Editing a minibinder against a Propionibacterium universal stress protein

The target is a nucleotide-binding universal stress protein of the UspA family from Propionibacterium, and the sequence used here may be one domain of it.

Target sequence: MTYKRILVGVDGSEQATRAFHAACELAASQSASVHVVQVIDRDRLVRSPYGGGEEFYEHQVNRARENVAACLAEGRRLGIDVQGETISGSASLLLGRELPKEYEIDLIVLGSTGLSAVERLLLGSRSNYVLRNAPCDVLIVR

Starting binder sequence: MDVSLEERDGIFIFMRKNKKGSYSFEAFTAKESAEKRKELGLPEEINSVEDMMRFAEKLKEEQDQ

Folding the sequences together gives this model.
């Protein structure tokens, strides 16, 4: 089984970092390219009942830009063909359908959440949607 | 400005703003960066923030053609 175009979803967590490194290891062994993506859900972040949601969203956008840039620097230092993107939108739709189709992805790599078991239920629907609807293989890295 | 270029441990990261909240990123090794600067008619050395900004602007211009 040979992969050529790998998509990895990142979010600044340790689990996403492990997923990124697993994607790089596969890319090195198979001469694949890696597309690194962090999705920011603006609607979720700006719905604060106490105000300040737009400032918090912009902070998360800036953090996402830093996360993706750091991944690209590391991946390129390892000799991996990497490119990256931060996108505001639905993580399940972008990672599970839109981006794989756009970039002809043949492997999606995602980390499991480092959040508590309760919060994992909220984020688990994202991974579950990807598994049920992805046009290609999916690797979940724990 | 809708582009930026930064260097991290010998890797050059070129970023473009595509639309609100969305950015794309490319990475160049030092060798690739030097080769690209030569293709773009720019000096071999980068010695200042202004040099980095000029490189970023030329990269944007090339891609927009």
């Amino acid at each position: 089984m040979t992969y050529k175009r790998i998509l990895v979803g990142v979010d600044g967590s340790e689990q996403a970092t492990r997923a990124f490194h697993a994607a790089c290891e596969l890319a090195a062994s198979q001469s694949a390219s890696v597309h690194v993506v962090q999705v920011i859900d603006r609607d979720r972040l700006v719905r604060s009942p106490y105000g300040g949601g737009e400032e918090f969203y912009e902070h998360q956008v800036n953090r996402a830009r830093e996360n993706v840039a750091a991944c690209l620097a590391e991946g390129r230092r390892l000799g991996i063909d990497v490119q990256g993107e931060t996108i505001s939108g639905s993580a399940s739709l972008l990672l599970g359908r839109e981006l794989p189709k756009e970039y002809e992805i043949d492997l999606i790599v995602l980390g499991s959440t480092g959040l508590s078991a309760v919060e994992r239920l909220l984020l688990g629907s994202r991974s579950n949607y990807v598994l049920r609807n992805a046009p290609c293989d999916v690797l979940i890295v724990r | 400005m809708d582009v930026s270029l930064e260097e991290r441990d010998g890797i050059f990261i070129f970023m473009r703003k595509n639309k609100k909240g969305s950015y794309s990123f490319e990475a160049f090794t030092a060798k690739e960066s030097a080769e690209k600067r030569k293709e773009l008619g720019l000096p071999e050395e980068i010695n200042s923030v202004e040099d980095m900004m000029r490189f970023a602007e030329k990269l944007k211009e090339e891609q927009d053609q």

Every structure and every binding outcome described here is computed by a model, not measured in a laboratory, and should be read as a prediction.

The first variant makes one replacement in the binder's third strand, Thr29→Ser, and its predicted affinity falls far below that of the starting design, which serves as the baseline. In the baseline, Thr29 rests against the target's Arg76. With serine there, the model no longer settles on a placement for the complex, so no new contact can be read. Serine lacks threonine's methyl group, which probably means less contact with the long arginine side chain, although so small a change doesn't obviously account for so large a drop. The baseline stays as it is.

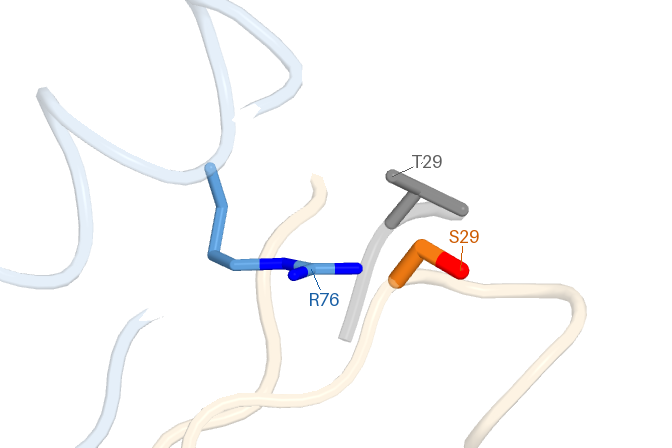
Close-up of Thr29→Ser, with the old side chain in gray, the new one in orange and the target's Arg76 in blue. Dashes in these pictures mark polar contacts in a single prediction; only those that persist from model to model count as bonds in the text.

The next variant combines three replacements: Arg8→Met in strand 1, Ile13→Ala in strand 2 and Ala27→Leu in strand 3. Together they are predicted to be very harmful. In the baseline, Arg8 forms a salt bridge with the target's Glu66 and lies against Ala69 and Ala73, Ile13 covers Leu72 and Ala73, and Ala27 touches Leu72 and Arg76. The variant yields no dependable pose. Methionine has no charge to offer Glu66, and alanine is much smaller than isoleucine, so either change could plausibly hurt, as could the added bulk at position 27. Because the three arrive together, none can be singled out. The baseline is unchanged.

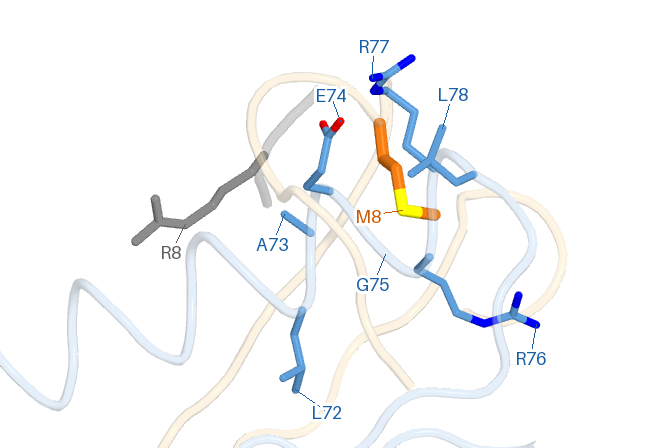
Close-up of Arg8→Met, with the variant laid onto the earlier design's pose and target residues including Leu72, Ala73, Arg76 and Arg77 drawn.

The third variant carries Met15→Glu, in the binder's second strand, and it is predicted to bind far more tightly than the baseline. Met15 rests its uncharged side chain against the target's Arg65. Glu15 meets the same arginine with a salt bridge instead. The likely reason is charge: a negative side chain suits a positive neighbor better than a neutral one does. The model also no longer places the binder's Glu6 close to the target's Glu66, a pairing of like charges. This design becomes the new baseline, so Glu15 is present in everything that follows unless it is itself replaced.

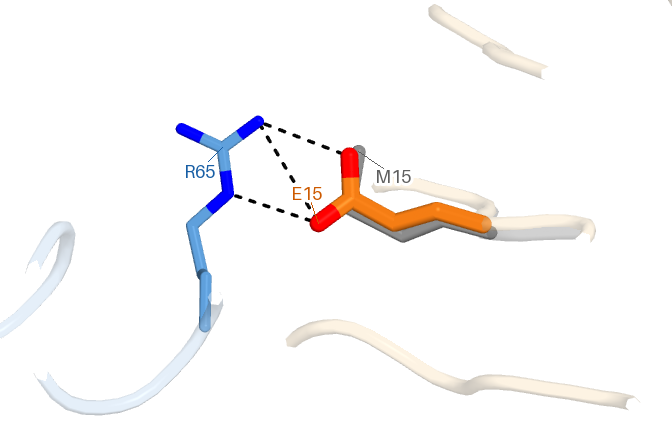
Close-up of Met15→Glu, with the target's Arg65 drawn.

Next comes Arg54→Glu, in the binder's second helix, and the score barely moves: the replacement is predicted to be harmless. Neither the arginine nor the glutamate has a steady contact with the target. Even a full reversal of charge, from positive to negative, seems to matter little at a position that doesn't reach the partner. With no real gain, the baseline keeps Arg54.

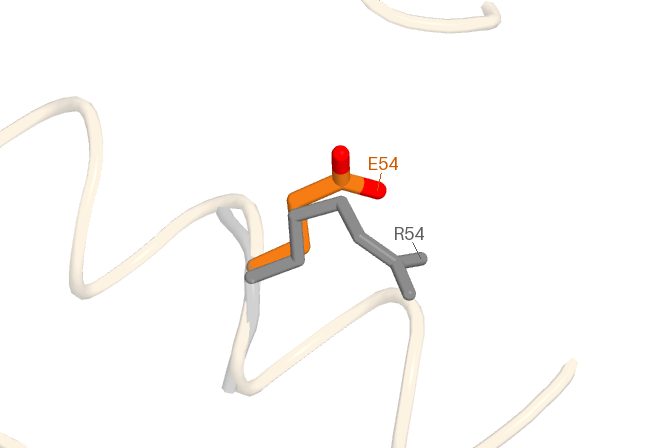
Close-up of Arg54→Glu, where no target residue is close enough to be drawn.

The following variant tests Ile11→Val, in strand 2, and is far inferior to the baseline by the score. Ile11 lies against the target's Ala73, Arg76 and Arg77. Val11 still reaches Ala73 and Arg76 but loses Arg77. Elsewhere, the binder's Lys20 loses its contacts with the target's Arg42 and Glu54, and Gly21 loses a backbone-to-backbone hydrogen bond with Ser88. Valine is one carbon shorter than isoleucine, and that lost reach is a plausible cause of the predicted drop. Ile11 remains in the baseline.

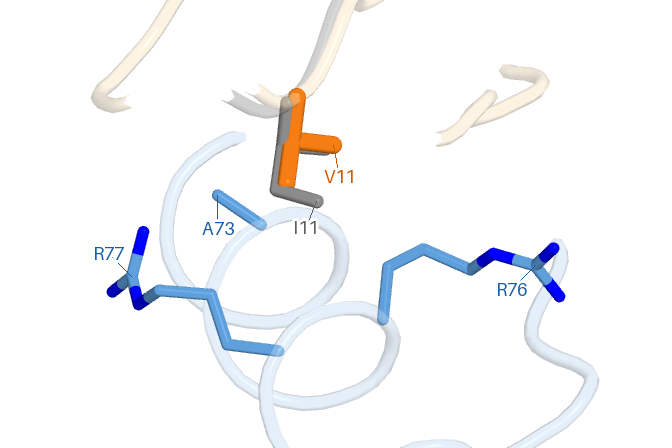
Close-up of Ile11→Val, with the target's Ala73, Arg76 and Arg77 drawn.

Lys20→Asn comes next, in a loop of the binder, and predicted affinity stays about level with the baseline. Lys20 has mixed surroundings on the target: salt bridges with Glu54 and Glu58, but also the like charge of Arg42 nearby. Asn20 makes no steady contact at all. Around it, Gly21 loses its backbone-to-backbone hydrogen bond with Ser88, and Tyr23 loses its contact with Val61 and a backbone hydrogen bond to Thr86, while Ser22 gains a contact with Ile87. One reading is that the lysine's attractions and its repulsion roughly offset each other, so removing them all costs little. The baseline retains Lys20.

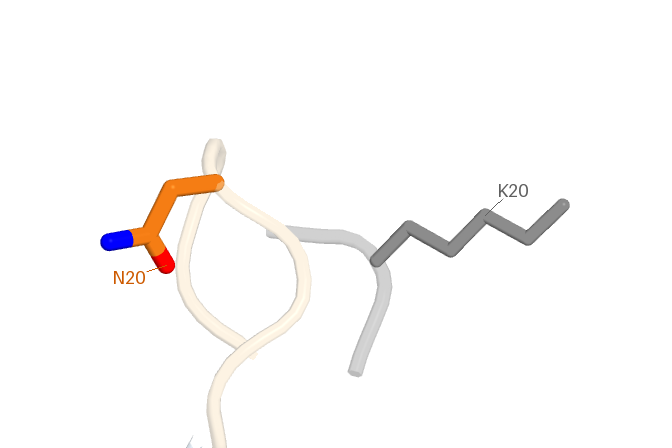
Close-up of Lys20→Asn, with the old binder laid onto the new pose and no target residue close enough to be drawn.

Another variant makes three replacements at once, Arg8→Tyr, Ile13→Phe and Lys20→Leu, and the set is predicted to bind much more weakly than the baseline. Arg8 contributes its salt bridge with the target's Glu66 and contacts with Ala69 and Ala73. Ile13 covers Ala69, Leu72 and Ala73, and Lys20 has the mixed charged surroundings just described. The model finds no reliable arrangement for the new side chains. Tyrosine can't replace arginine's positive charge, and phenylalanine may be too large for the place isoleucine fills, but the combination doesn't show how much each contributes. The baseline carries on unaltered.

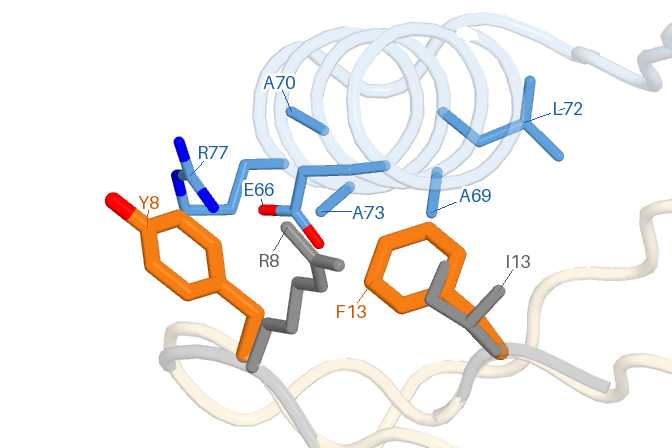
Close-up of Arg8→Tyr and Ile13→Phe, with the variant laid onto the earlier design's pose and target residues including Glu66, Ala69, Leu72 and Ala73 drawn.

Glu32→Ala, in the binder's first helix, is a single replacement, and it is predicted to diminish binding severely. Glu32 forms a salt bridge with the target's Arg76. Alanine has neither the charge nor the length to do so, and the model loses its confident placement of the complex. Loss of the charge pairing is the simplest explanation. Glu32 stays in the baseline.

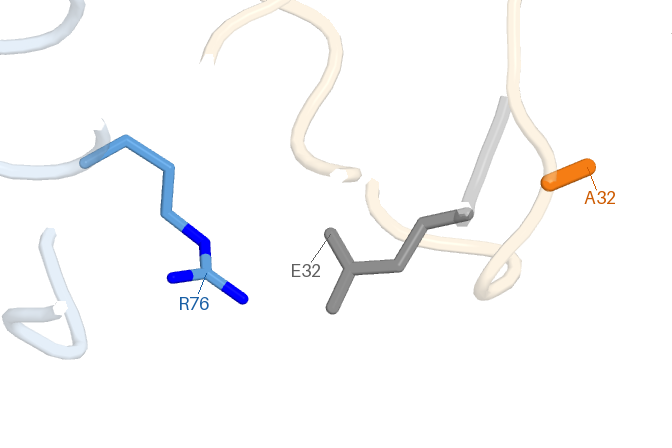
Close-up of Glu32→Ala, with the variant laid onto the earlier design's pose and the target's Arg76 drawn.

The next variant brings together Glu15→Met, Lys20→Ser and Glu26→Gln, and predicted affinity falls a long way. The first replacement restores the starting design's methionine, giving up the salt bridge with the target's Arg65. The second removes Lys20 and its charged contacts, and the third neutralizes Glu26, which only grazes Leu72 in the baseline. No trustworthy pose emerges. Since methionine and glutamate have already been compared alone at position 15, undoing that change is probably part of the loss, but the shares of the other two remain unknown. The baseline holds.

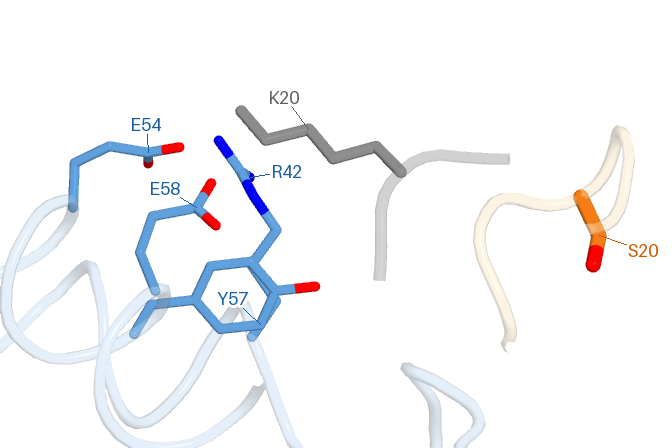
Close-up of Lys20→Ser, with the variant laid onto the earlier design's pose and the target's Arg42, Glu54, Tyr57 and Glu58 drawn.

Ile13→Val is tried by itself next, in strand 2, and is predicted to be very harmful. Ile13 touches the target's Ala69, Leu72 and Ala73, whereas Val13 keeps the two alanines and loses Leu72. The binder's Phe25 picks up a contact with Leu72, yet this doesn't rescue the score. Lys20 and Gly21 also lose some of their contacts. As at position 11, the shorter side chain probably fills the greasy surface less completely. The baseline keeps Ile13.

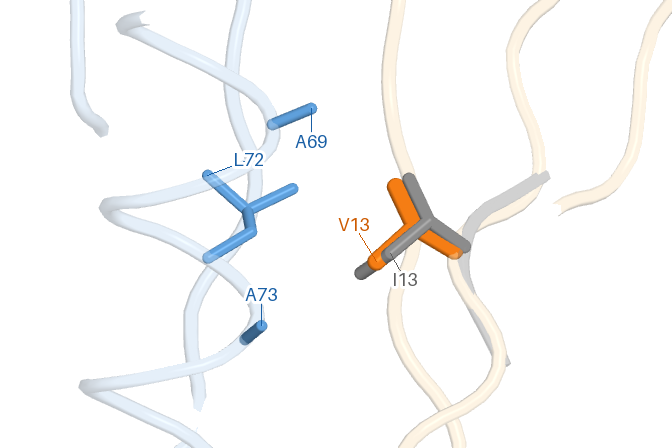
Close-up of Ile13→Val, with the target's Ala69, Leu72 and Ala73 drawn.

The variant after that combines Arg8→Lys, Phe25→Val and Glu32→Asp, and by the score it is far inferior to the baseline. Two of these replacements preserve charge: lysine is positive like arginine, and aspartate is negative like glutamate. Phe25, in strand 3, spans a broad patch of the target, from Arg65, Val68 and Ala69 to Gly84, Glu85 and Thr86, and its backbone hydrogen-bonds with that of Gly84. The model has no confident pose to offer for the trio. Valine is much smaller than phenylalanine and would likely cover less of that patch, but nothing here separates its effect from the others. The baseline is kept.

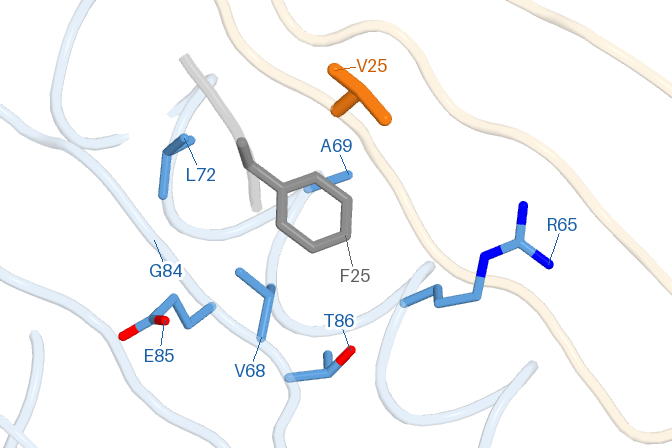
Close-up of Phe25→Val, with the variant laid onto the earlier design's pose and target residues including Arg65, Val68, Ala69 and Glu85 drawn.

Lys20→Trp returns to the loop with a single replacement, and it is predicted to bind more weakly than the baseline, a clear loss though not among the largest. Trp20 makes no steady contact with the target, and Gly21 loses its backbone-to-backbone hydrogen bond with Ser88. Asn20 shows those same losses without a predicted penalty, so they don't explain the result. Tryptophan's large, mostly greasy side chain, left without a partner, may be the difference. Lys20 stays.

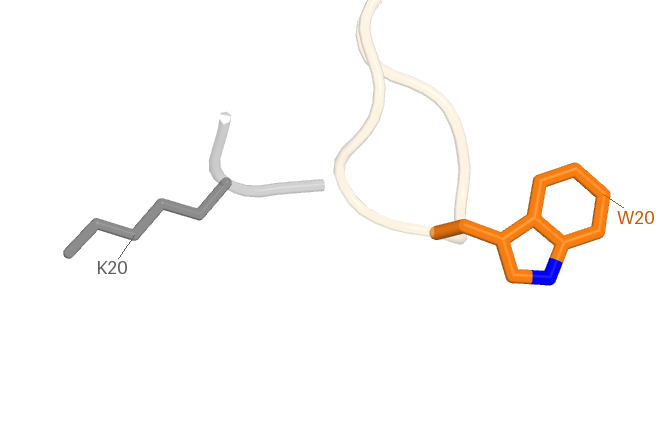
Close-up of Lys20→Trp, with the old binder laid onto the new pose and no target residue close enough to be drawn.

Ile11→Phe now tests a larger side chain at position 11, and predicted affinity drops far below the baseline. Phe11 still lies against the target's Arg76 and Arg77 but loses Ala73. Thr29 also loses its contact with Arg76, and contacts at Lys20 and Gly21 drop out. Phenylalanine is bulkier than isoleucine and may fit poorly beside the small alanine. Ile11 remains.

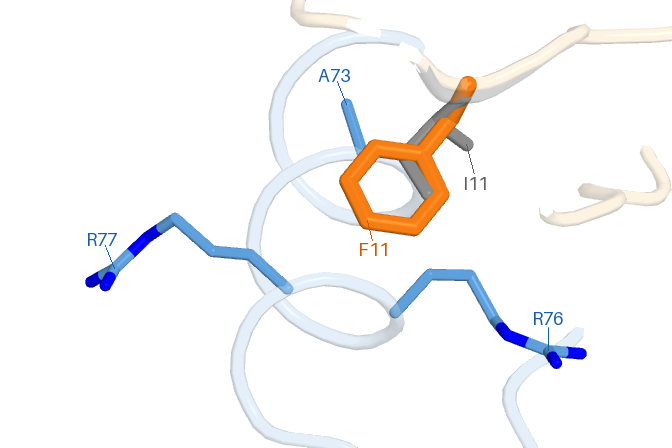
Close-up of Ile11→Phe, with the target's Ala73, Arg76 and Arg77 drawn.

In strand 3, Glu26→Leu is the next replacement, and it is predicted to diminish binding greatly. The baseline's Glu26 makes only marginal contact with the target's Leu72, and the leucine variant gives no dependable pose. The contacts don't explain so large an effect. A greasy side chain might have been expected to suit Leu72, but the prediction doesn't bear that out. Glu26 is retained.

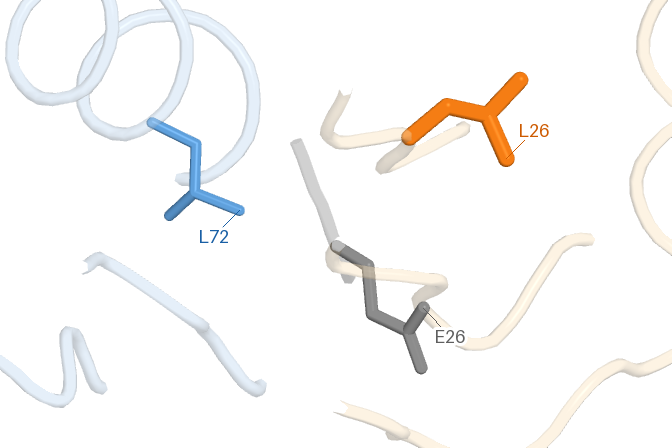
Close-up of Glu26→Leu, with the variant laid onto the earlier design's pose and the target's Leu72 drawn.

Ile11→Lys puts a charged side chain at position 11, and the variant is far inferior by the score. Where isoleucine touches the target's Ala73, Arg76 and Arg77, lysine leaves the model without a settled complex. A positive charge beside two arginines is likely to be repelled. The baseline still has Ile11.

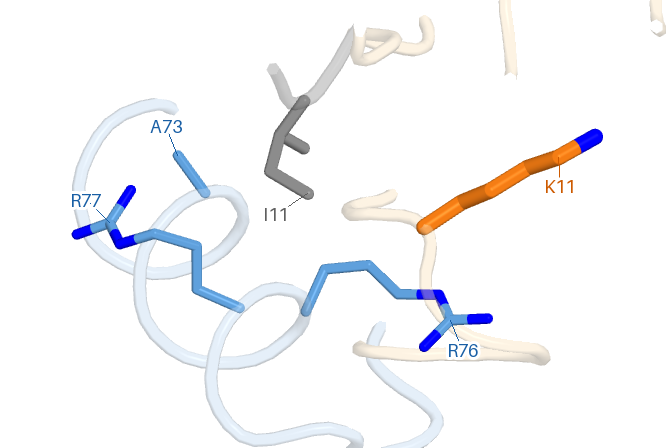
Close-up of Ile11→Lys, with the variant laid onto the earlier design's pose and the target's Ala73, Arg76 and Arg77 drawn.

The next variant joins Met1→Ser at the start of the chain, Ser22→His in strand 3 and Val49→Pro in helix 2, and the set is predicted to boost binding, by a plain margin rather than a huge one. Ser22 only brushes the target's Thr86 and Ile87. His22 forms a hydrogen bond to Glu85 and lies against Ile87, while Tyr23 gives up a backbone hydrogen bond to Thr86. Positions 1 and 49 have no steady target contact before or after. Histidine, larger than serine and still polar, is the likeliest contributor at the interface, but no variant tests it alone. All three replacements enter the new baseline.

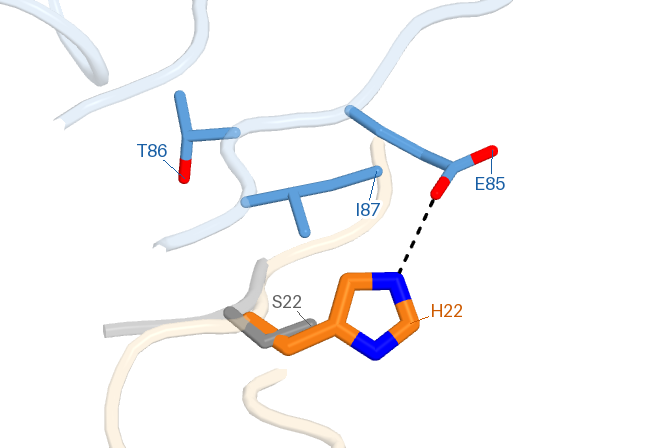
Close-up of Ser22→His, with the target's Glu85, Thr86 and Ile87 drawn.

Gly21→Asp, in the loop beside the new histidine, leaves the score about where it was. Gly21 makes two backbone hydrogen bonds to the target's Ser88. Asp21 keeps the backbone-to-backbone one and adds a hydrogen bond and contact with Tyr57. Against that, Tyr23 loses its contact with Val61, and the binder's Glu6 again sits near the like-charged Glu66. These gains and losses may roughly cancel. The baseline keeps Gly21.

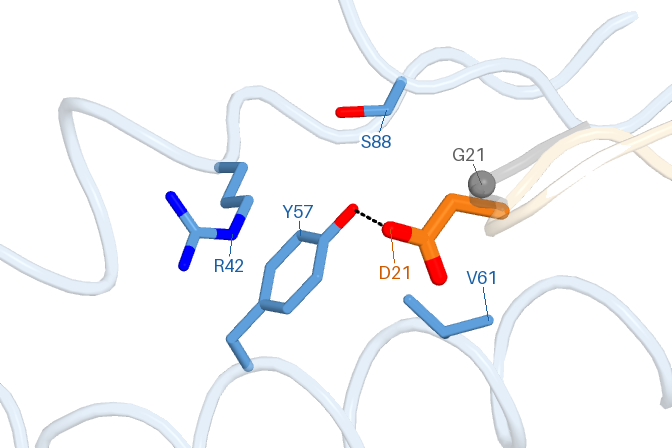
Close-up of Gly21→Asp, with the target's Arg42, Tyr57, Val61 and Ser88 drawn.

The best design overall is therefore the starting one with Met15→Glu, Met1→Ser, Ser22→His and Val49→Pro, and it is predicted to bind far more tightly than the start.

Final binder sequence: SDVSLEERDGIFIFERKNKKGHYSFEAFTAKESAEKRKELGLPEEINSPEDMMRFAEKLKEEQDQ

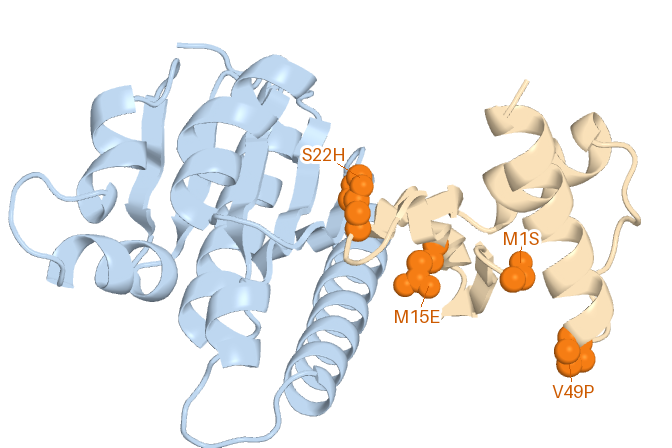
The whole final complex, with the target in pale blue, the binder in pale orange and the side chains that differ from the start as orange spheres.

Taken together, the predictions favor a binder that sets well-fitted greasy side chains among acidic ones. Positions 11 and 13 carry much of the interface and want isoleucine. Valine is predicted to be much worse at either, and at 11 so are phenylalanine and lysine. Alanine and phenylalanine at 13 appear only in failing combinations.

The target's arginines call for negative partners: glutamate at 15 for Arg65, and at 32 for Arg76. Avoid a neutral side chain at either; whether aspartate could serve at 32 is unresolved. Arg8, facing Glu66, and the broad Phe25 look worth keeping, but their replacements were only ever tested in groups. Thr29 and Glu26 are also best left alone, though their contacts don't fully say why.

The loop is more forgiving. Position 20 tolerates asparagine but not tryptophan, and position 21 accepts glycine or aspartate. Histidine at 22 is promising but unproven by itself. Position 54, away from the target, seems free to vary.